# Antibody edits at a helix and strand of tRNA 2-thiouridine synthesizing protein A

A site that mixes charged, polar and nonpolar side chains poses a chemical problem: a binder must cover the greasy surface while replacing the water it strips from polar groups. Here an antibody Fv faced such a site on tRNA 2-thiouridine synthesizing protein A from Gammaproteobacteria. Every structure was predicted, and every outcome was inferred from those predictions rather than measured.

Target sequence: MDSSQLKIVTIDAIGQPCPMPLLMLKRALKANSITETKFHLISSDENSEVDILRYCQLHHLQCRFQMISDHEFHYEIAQNMQD

Starting design: VH: EVKLHQSGAELVNPGASVKISCKAPGYLSSSIFIEWVKQRPGHGLEWIGEILIKYGHANYNEKFKDKATFTADTSSNTAYMQLSSLTSDDSAVYYCAKLGYDYWGQGTTVTVSS VL: DIELTQSPSSMYASLGERVTITCKASQDIDGNLNWFQQKPGKSPKTLIYHADNLEDGVPSRFSGSGSGQDYSLIISSLEFEDMGIYYCLQDESFPLTFGGGTKLELK

The predicted pose of the binder on its target:
């Protein structure tokens, strides 16, 4: 996939406790083509990291985690292009 | 290809404990879940549980929560499973695998003498 | 616990034959089913993840299908190297559970 053509879908889960950030991600993944889309999930629940990482690992998705603050966590999720 | 490396075979007495290691390659992030699986001779596969190496967060199959204890060492990217109070029913091959199952360990045979 | 029932428990098949192995879950697992192959003395090897996704390096003659409670592993044209035991695994809910296995032997 040419990265210049990927759309970005933002999933704003601020204020949503677990498991809601994961459920919102799953809904977005069902509604969008994984080969054409990068997902940016934003969560304020610190426990979301375990849920999101586990799901991505299980489904062979790339997941880059970044803690912006104690109450703002970002996840970049995309099709896994590693061998 | 590069896989998970497990510690060697164990021959142990009933009532003893054993600790099995599962080392992931250093190029893999510590943000991985390691799955533990039991296979008895002539039986299928049983999921024991899992551990996230980065934080030591573990999920246990209730059947094994009094038998198995998971720990991890982030600096060596290694997961451990300790089996306690061993009986002949614990004699099996134990596998580790990375969640997503793209990496498996070679298996560790535990034999509990009767 | 979610029970997985594999069928058949064993079978014989000829080279070039189409082989179908089924896995039925005791409840809806939303496509969260994986297929593995295990040869004698070896670790399991992943073939299919999340019902129908082919693992990298697995021959294209392998495919998976299914949804809800009913899943299948298909080998379109059997090769000698495909002999072994096949397992399904559900990862929808804890504890994760395996099917009982299907032994595939050359006829």
């Amino acid at each position: 996939m040419d990265s210049s053509q990927l759309k970005i879908v933002t999933i704003d889960a601020i204020g949503q406790p677990c498991p809601m950030p994961l459920l919102m991600l799953k809904r977005a993944l069902k509604a969008n083509s994984i080969t054409e889309t990068k997902f940016h999930l934003i969560s304020s629940d610190e426990n979301s990291e375990v849920d999101i990482l586990r799901y991505c690992q299980l489904h062979h998705l790339q997941c880059r985690f970044q803690m912006i603050s104690d109450h703002e966590f970002h996840y970049e999720i995309a099709q896994n292009m590693q061998d | 290809e590069v896989k998970l490396h497990q510690s060697g075979a164990e021959l142990v007495n009933p009532g003893a404990s054993v600790k099995i290691s599962c080392k992931a390659p250093g190029y893999l992030s510590s943000s991985i879940f390691i799955e533990w699986v039991k296979q008895r001779p002539g039986h299928g596969l049983e999921w024991i549980g899992e551990i996230l190496i980065k934080y030591g967060h573990a999920n246990y199959n209730e059947k094994f929560k009094d038998k198995a204890t998971f720990t991890a060492d982030t600096s060596s990217n290694t997961a451990y499973m300790q089996l306690s109070s061993l009986t002949s029913d614990d004699s099996a091959v134990y596998y580790c695998a990375k969640l997503g199952y793209d990496y498996w360990g070679q298996g560790t045979t535990v034999t509990v003498s009767s | 616990d979610i029970e997985l029932t594999q069928s058949p428990s064993s079978m014989y098949a000829s080279l070039g034959e189409r082989v179908t192995i089924t896995c039925k879950a005791s409840q809806d697992i939303d496509g969260n089913l994986n297929w593995f192959q295990q040869k004698p003395g070896k670790s399991p090897k992943t073939l299919i993840y999340h019902a129908d996704n082919l693992e990298d390096g697995v021959p294209s003659r392998f495919s998976g299908s299914g949804s809800g409670q009913d899943y299948s592993l298909i080998i379109s044209s059997l090769e000698f190297e495909d002999m072994g035991i096949y397992y399904c695994l559900q990862d929808e809910s804890f504890p994760l559970t395996f099917g009982g296995g299907t032994k595939l032997e050359l006829k």

Residues are numbered sequentially along each chain, not by an antibody scheme. Initially, heavy-chain Phe33 and Leu99 lay along the target helix bearing Arg54 and Gln57, while heavy-chain Glu50 and Lys54 formed salt bridges with target Arg54 and Glu49, respectively. Light-chain Tyr49 met target His60 in the following loop. Each trial modified the best design so far, called the reference, and was compared with it.

## The helix face and adjoining loop

In trial 1, heavy-chain F33Y was expected to hurt binding greatly. The phenylalanine, in CDR-H1, had rested against target Val50, Arg54 and Gln57. The variant could not be placed reliably, so no contacts explained the cost of the added hydroxyl.

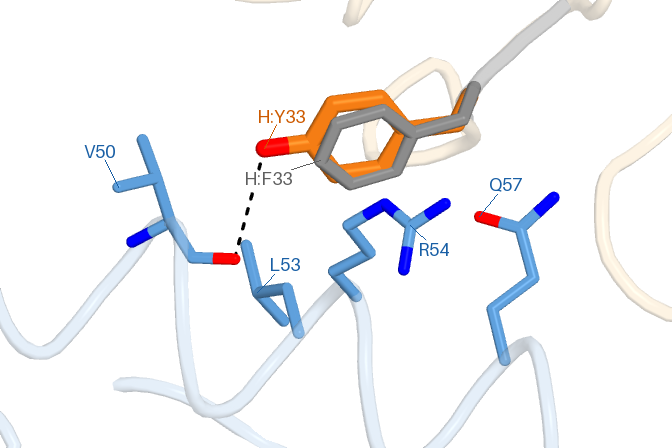
Heavy-chain F33Y is shown beside target Val50, Leu53, Arg54 and Gln57, with the old side chain gray, the new one orange and target residues blue. Throughout, dashed lines are the polar contacts of just the one model drawn; some don't hold up in repeat predictions, and the text doesn't count them.

Trial 2 paired heavy-chain L52A with light-chain Y49F and was expected to hurt. The light-chain framework ring still met target His60, but the alanine lost the leucine's glancing contact with target Val50. Heavy-chain Lys54 also lost its salt bridge, and packing around target Gln57 thinned. Neither edit could be blamed alone.

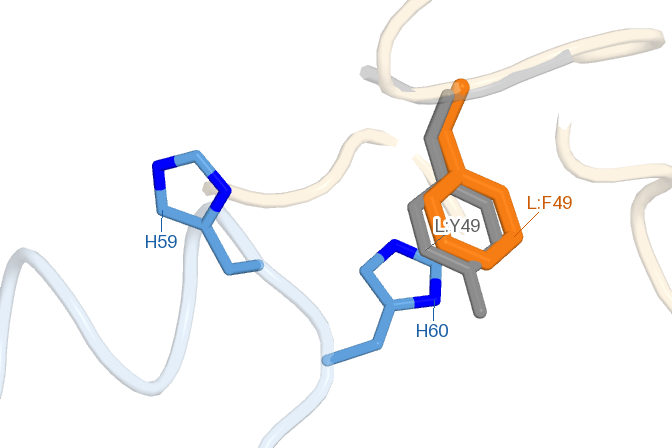
Light-chain Y49F is shown beside target His59 and His60.

Heavy-chain E50M, in trial 3, was expected to hurt severely. No dependable binding arrangement emerged. The CDR-H2 glutamate had paired with target Arg54, and methionine, being neutral, probably left that positive charge poorly compensated.

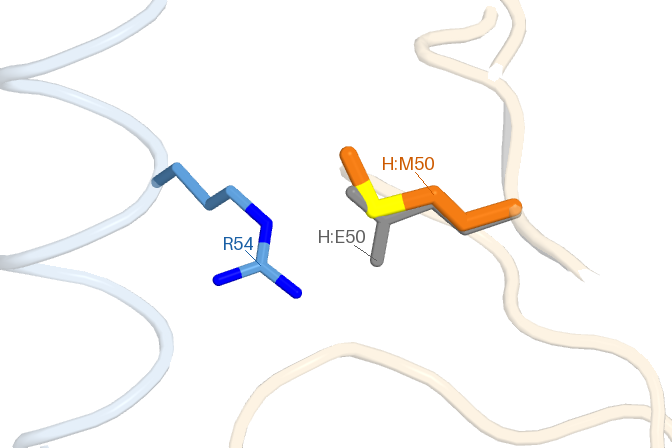
Heavy-chain E50M is overlaid on the earlier pose beside target Arg54.

Trial 4 combined heavy-chain S31D and G100A, which together were expected to help. Where serine had only grazed the helix, aspartate lay against target Arg64, a plausible match of charges. The CDR-H3 alanine kept the backbone hydrogen bond to target His60 and added nonpolar contact with target Leu58. Heavy-chain Tyr101 also settled against target Gln57 and His60, and light-chain Tyr49 hydrogen-bonded to that histidine. Both edits entered the reference, their contributions unresolved.

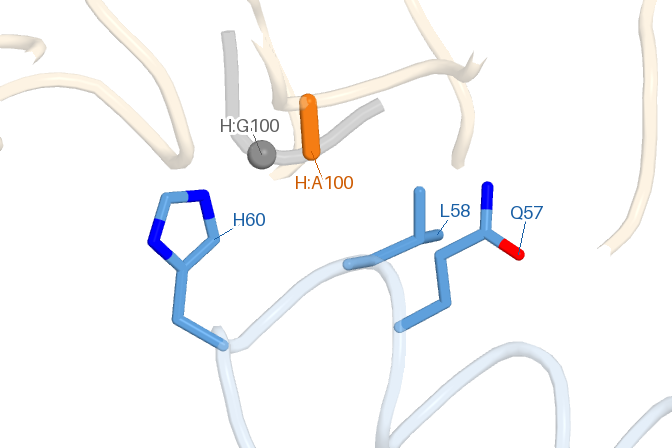
Heavy-chain G100A is shown with target Gln57, Leu58 and His60.

In trial 5, heavy-chain L52A with light-chain F94N was expected to hurt greatly. The leucine had by now lain against target Glu49, Leu53 and Phe65, and the phenylalanine against target Arg54. Removing so much nonpolar surface may explain why the variant found no convincing placement.

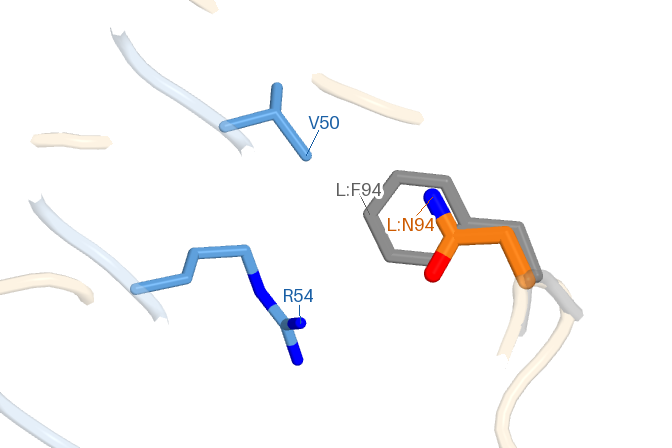
Light-chain F94N is overlaid on the earlier pose near target Val50 and Arg54.

Heavy-chain D31A and light-chain Y49R, in trial 6, were expected to hurt badly. The edits removed the acid beside target Arg64 and the ring that both touched and hydrogen-bonded to target His60. A more positive binder may have suited these residues poorly, although the modelled complex was too uncertain to tell.

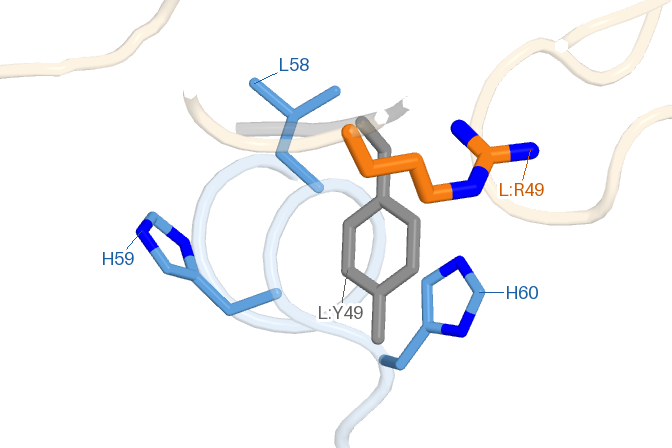
Light-chain Y49R is overlaid on the earlier pose near target Leu58, His59 and His60.

## The target's C-terminus and the helix ends

Trial 7 introduced light-chain D56N, which was expected to help. The CDR-L2 aspartate had sat close to target Asp83, placing like charges together. Asparagine, similar in shape but neutral, rested against that residue and probably relieved the repulsion. The edit was carried forward.

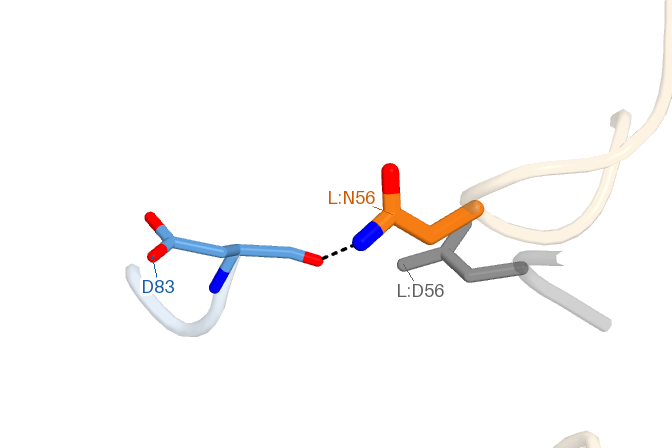
Light-chain D56N is shown beside target Asp83.

In trial 8, heavy-chain Y55F and Y101H were expected to make little difference. Phenylalanine stayed against target Glu49 but lacked the hydroxyl to bond with it. Histidine preserved contact with target Gln57 and His60, adding hydrogen bonds to the former's backbone and to the latter. Loss and gain may have cancelled, and the reference stood.

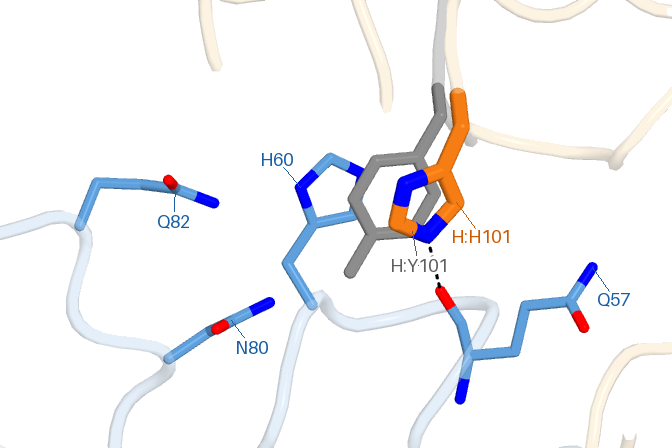
Heavy-chain Y101H is shown with target Gln57, His60, Asn80 and Gln82.

Trial 9 joined heavy-chain F33Y to light-chain G31D and was expected to help. The tyrosine hydrogen-bonded to target Glu49, lay against target Leu53 and Arg54, and kept the backbone bond to target Gln57. Heavy-chain Lys54 and Tyr55 left that glutamate and were now found along the target strand, where heavy-chain Asp31 bonded to the backbone of target Phe65. Light-chain residue 31 made no consistent contact before or after. Both edits were retained. The contrast with trial 1 suggested that the tyrosine's value depended on the earlier edits or on its light-chain companion.

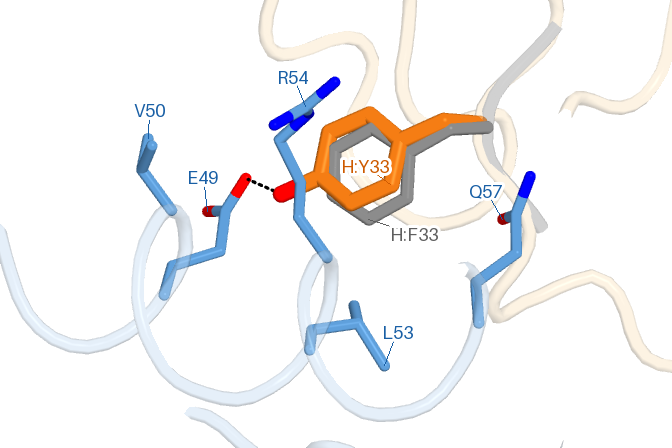
Heavy-chain F33Y is shown near target Glu49, Leu53, Arg54 and Gln57, with the old binder overlaid on the new pose.

## CDR-H2 and the CDR3 loops

Heavy-chain K54R and L99P, in trial 10, were expected to hurt greatly. Arginine kept the lysine's hydrogen bond to the backbone of target Phe65. Proline, which lacks an amide hydrogen, still touched target Leu58 but lost the backbone bond to target Gln57, and neighbouring heavy-chain Ala100 lost its bond to target His60. Distortion of CDR-H3 was plausible, but this trial did not separate the edits.

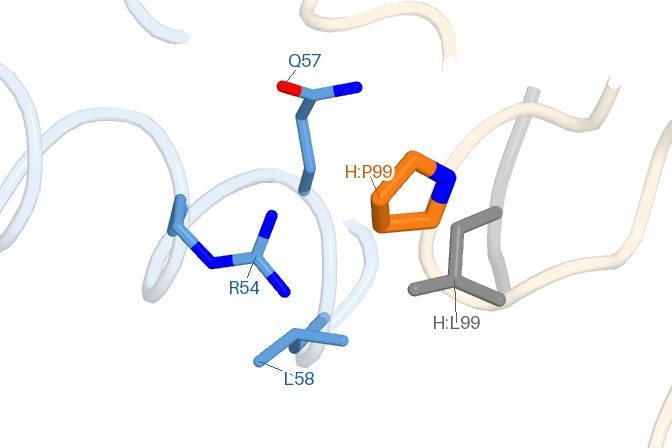
Heavy-chain L99P is shown with target Arg54, Gln57 and Leu58.

In trial 11, heavy-chain I53L was expected neither to help nor to hurt. Neither isomer made lasting contact with the target, consistent with a position outside the interface. The reference kept isoleucine.

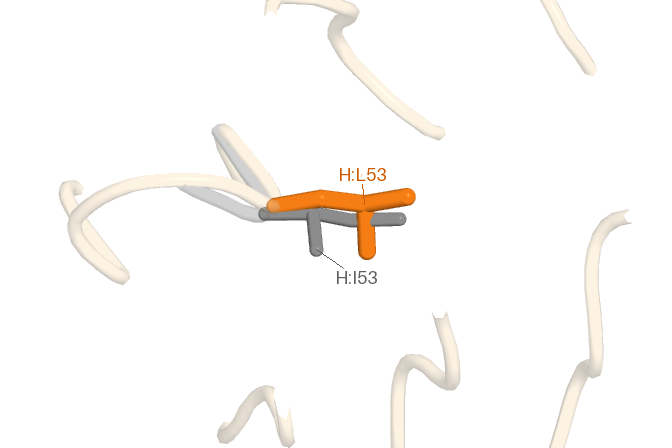
Heavy-chain I53L is shown with no target residue near enough to draw.

Trial 12, heavy-chain L99M with light-chain D91N, was expected to hurt. Methionine retained the backbone bond to target Gln57 but no longer met target Leu58, which the light-chain asparagine touched as the aspartate had. Branched leucine may have fitted better, although the lost light-chain charge could also have mattered.

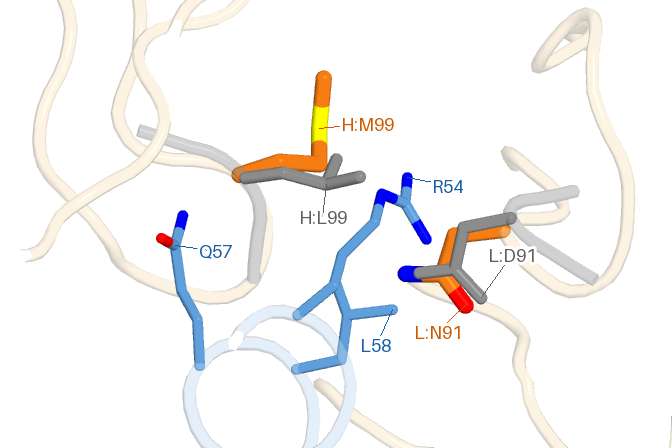
Heavy-chain L99M and light-chain D91N are shown near target Arg54, Gln57 and Leu58.

Heavy-chain L99Y and light-chain L96I were expected to hurt severely in trial 13. Tyrosine exchanged contact with target Leu58 for target Arg54 and Gln57, while the light-chain position still only brushed that arginine. Heavy-chain Glu50 lost its packing there, and heavy-chain Ala100 its bond to target His60, suggesting that the bulky ring crowded its neighbours.

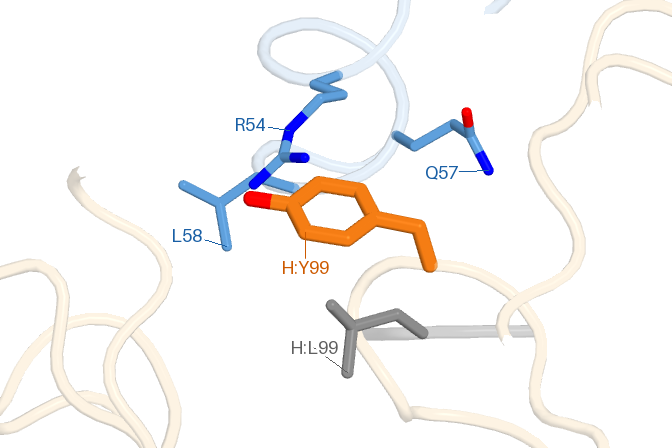
Heavy-chain L99Y is shown with target Arg54, Gln57 and Leu58.

## The strand and neighbouring helix

In trial 14, heavy-chain L52I and Y55L were expected to hurt greatly. The original leucine had spanned target Glu49, Leu53 and Phe65, whereas isoleucine reached only Leu53. The tyrosine had covered target Phe65 and Met67 and bonded to the latter's backbone; its replacement met target Glu49 instead. Heavy-chain Asp31 also left the strand, so a weakened hold there was a likely cause.

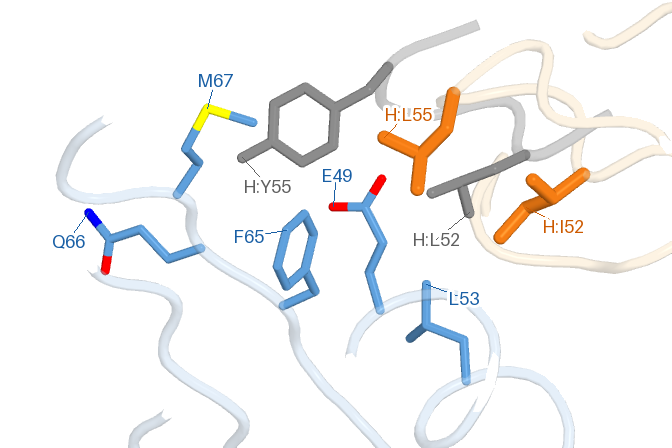
Heavy-chain L52I and Y55L are shown with target Glu49, Leu53, Phe65 and Met67.

Trial 15 combined heavy-chain Y55S with light-chain D30Y and was expected to hurt. Serine, probably too short, kept none of the tyrosine's strand contacts, while the light-chain position remained disengaged. Heavy-chain Asp31 and Tyr33 also lost their hydrogen bonds to target Phe65 and Glu49, respectively.

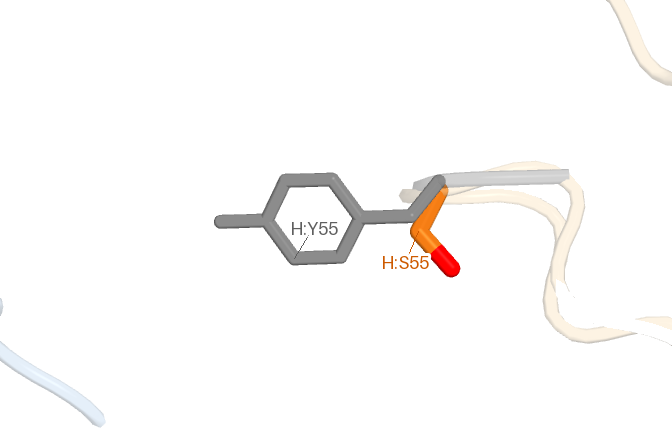
Heavy-chain Y55S is shown with the old binder overlaid on the new pose and no target residue close enough to draw.

Heavy-chain K54R alone, in trial 16, was expected to hurt greatly. The bond to the backbone of target Phe65 survived, but heavy-chain Asp31 and Tyr33 lost packing against target Arg64 and Glu49, and heavy-chain Tyr55 lost its bond to target Met67. The larger guanidinium group apparently disturbed its surroundings despite conserving charge. The outcome of trial 10 therefore need not have come from proline.

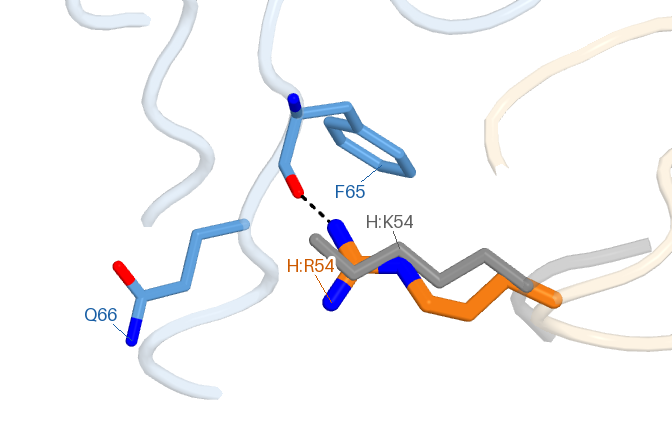
Heavy-chain K54R is shown beside target Phe65 and Gln66.

In trial 17, heavy-chain Y33W and A100G were expected to hurt severely. Tryptophan lost the tyrosine's bond to target Glu49, and glycine gave up contact with target Leu58. The binder shifted, with heavy-chain Lys54 and Tyr55 returning to target Glu49 and heavy-chain Asp31 leaving the strand. Either the larger ring or the missing methyl group could have contributed.

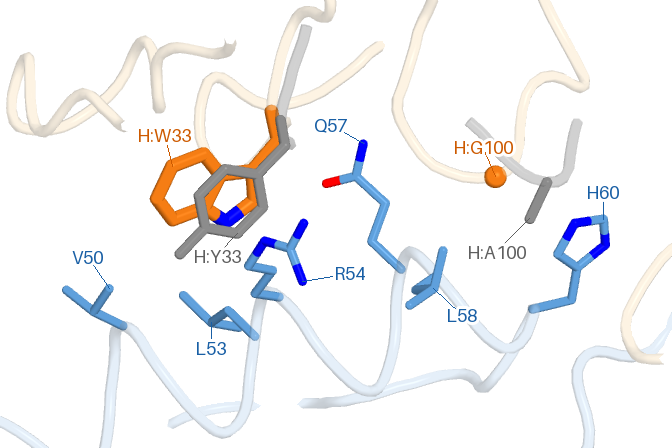
Heavy-chain Y33W and A100G are shown near target Val50, Arg54, Gln57, Leu58 and His60, with the old binder overlaid on the new pose.

## The interface as a whole

The best design was the reference established in trial 9, carrying heavy-chain S31D, F33Y and G100A with light-chain G31D and D56N. Its interface was confidently modelled, and it was predicted to bind far better than the starting design.

Final design: VH: EVKLHQSGAELVNPGASVKISCKAPGYLSSDIYIEWVKQRPGHGLEWIGEILIKYGHANYNEKFKDKATFTADTSSNTAYMQLSSLTSDDSAVYYCAKLAYDYWGQGTTVTVSS VL: DIELTQSPSSMYASLGERVTITCKASQDIDDNLNWFQQKPGKSPKTLIYHADNLENGVPSRFSGSGSGQDYSLIISSLEFEDMGIYYCLQDESFPLTFGGGTKLELK

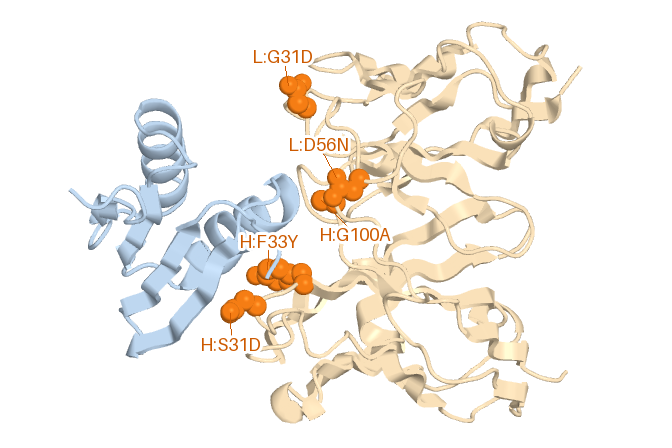
The whole final complex is shown with the target pale blue, the binder pale orange and side chains that differ from the start as orange spheres.

The predictions favored a binder that held helix, loop and strand together. Along the helix, they favored an acid at heavy-chain 50 for target Arg54, leucine and alanine at heavy-chain 99 and 100 for target Leu58, and, in the final background, tyrosine at heavy-chain 33 for target Glu49. Backbone hydrogen bonds secured target Gln57 and His60, with light-chain aromatic rings at 49 and 94 covering target His60 and Arg54. At the strand, the preferred set was heavy-chain Asp31, Leu52, Lys54 and Tyr55, which offered an acid to target Arg64, nonpolar cover to target Phe65 and Met67, and partners for their backbones.

The predictions disfavored an acid facing target Asp83, methionine in place of heavy-chain Glu50, and arginine at heavy-chain 54. On the weaker evidence of paired edits, they also disfavored replacing heavy-chain Leu52 or Leu99 and removing the ring at heavy-chain 55.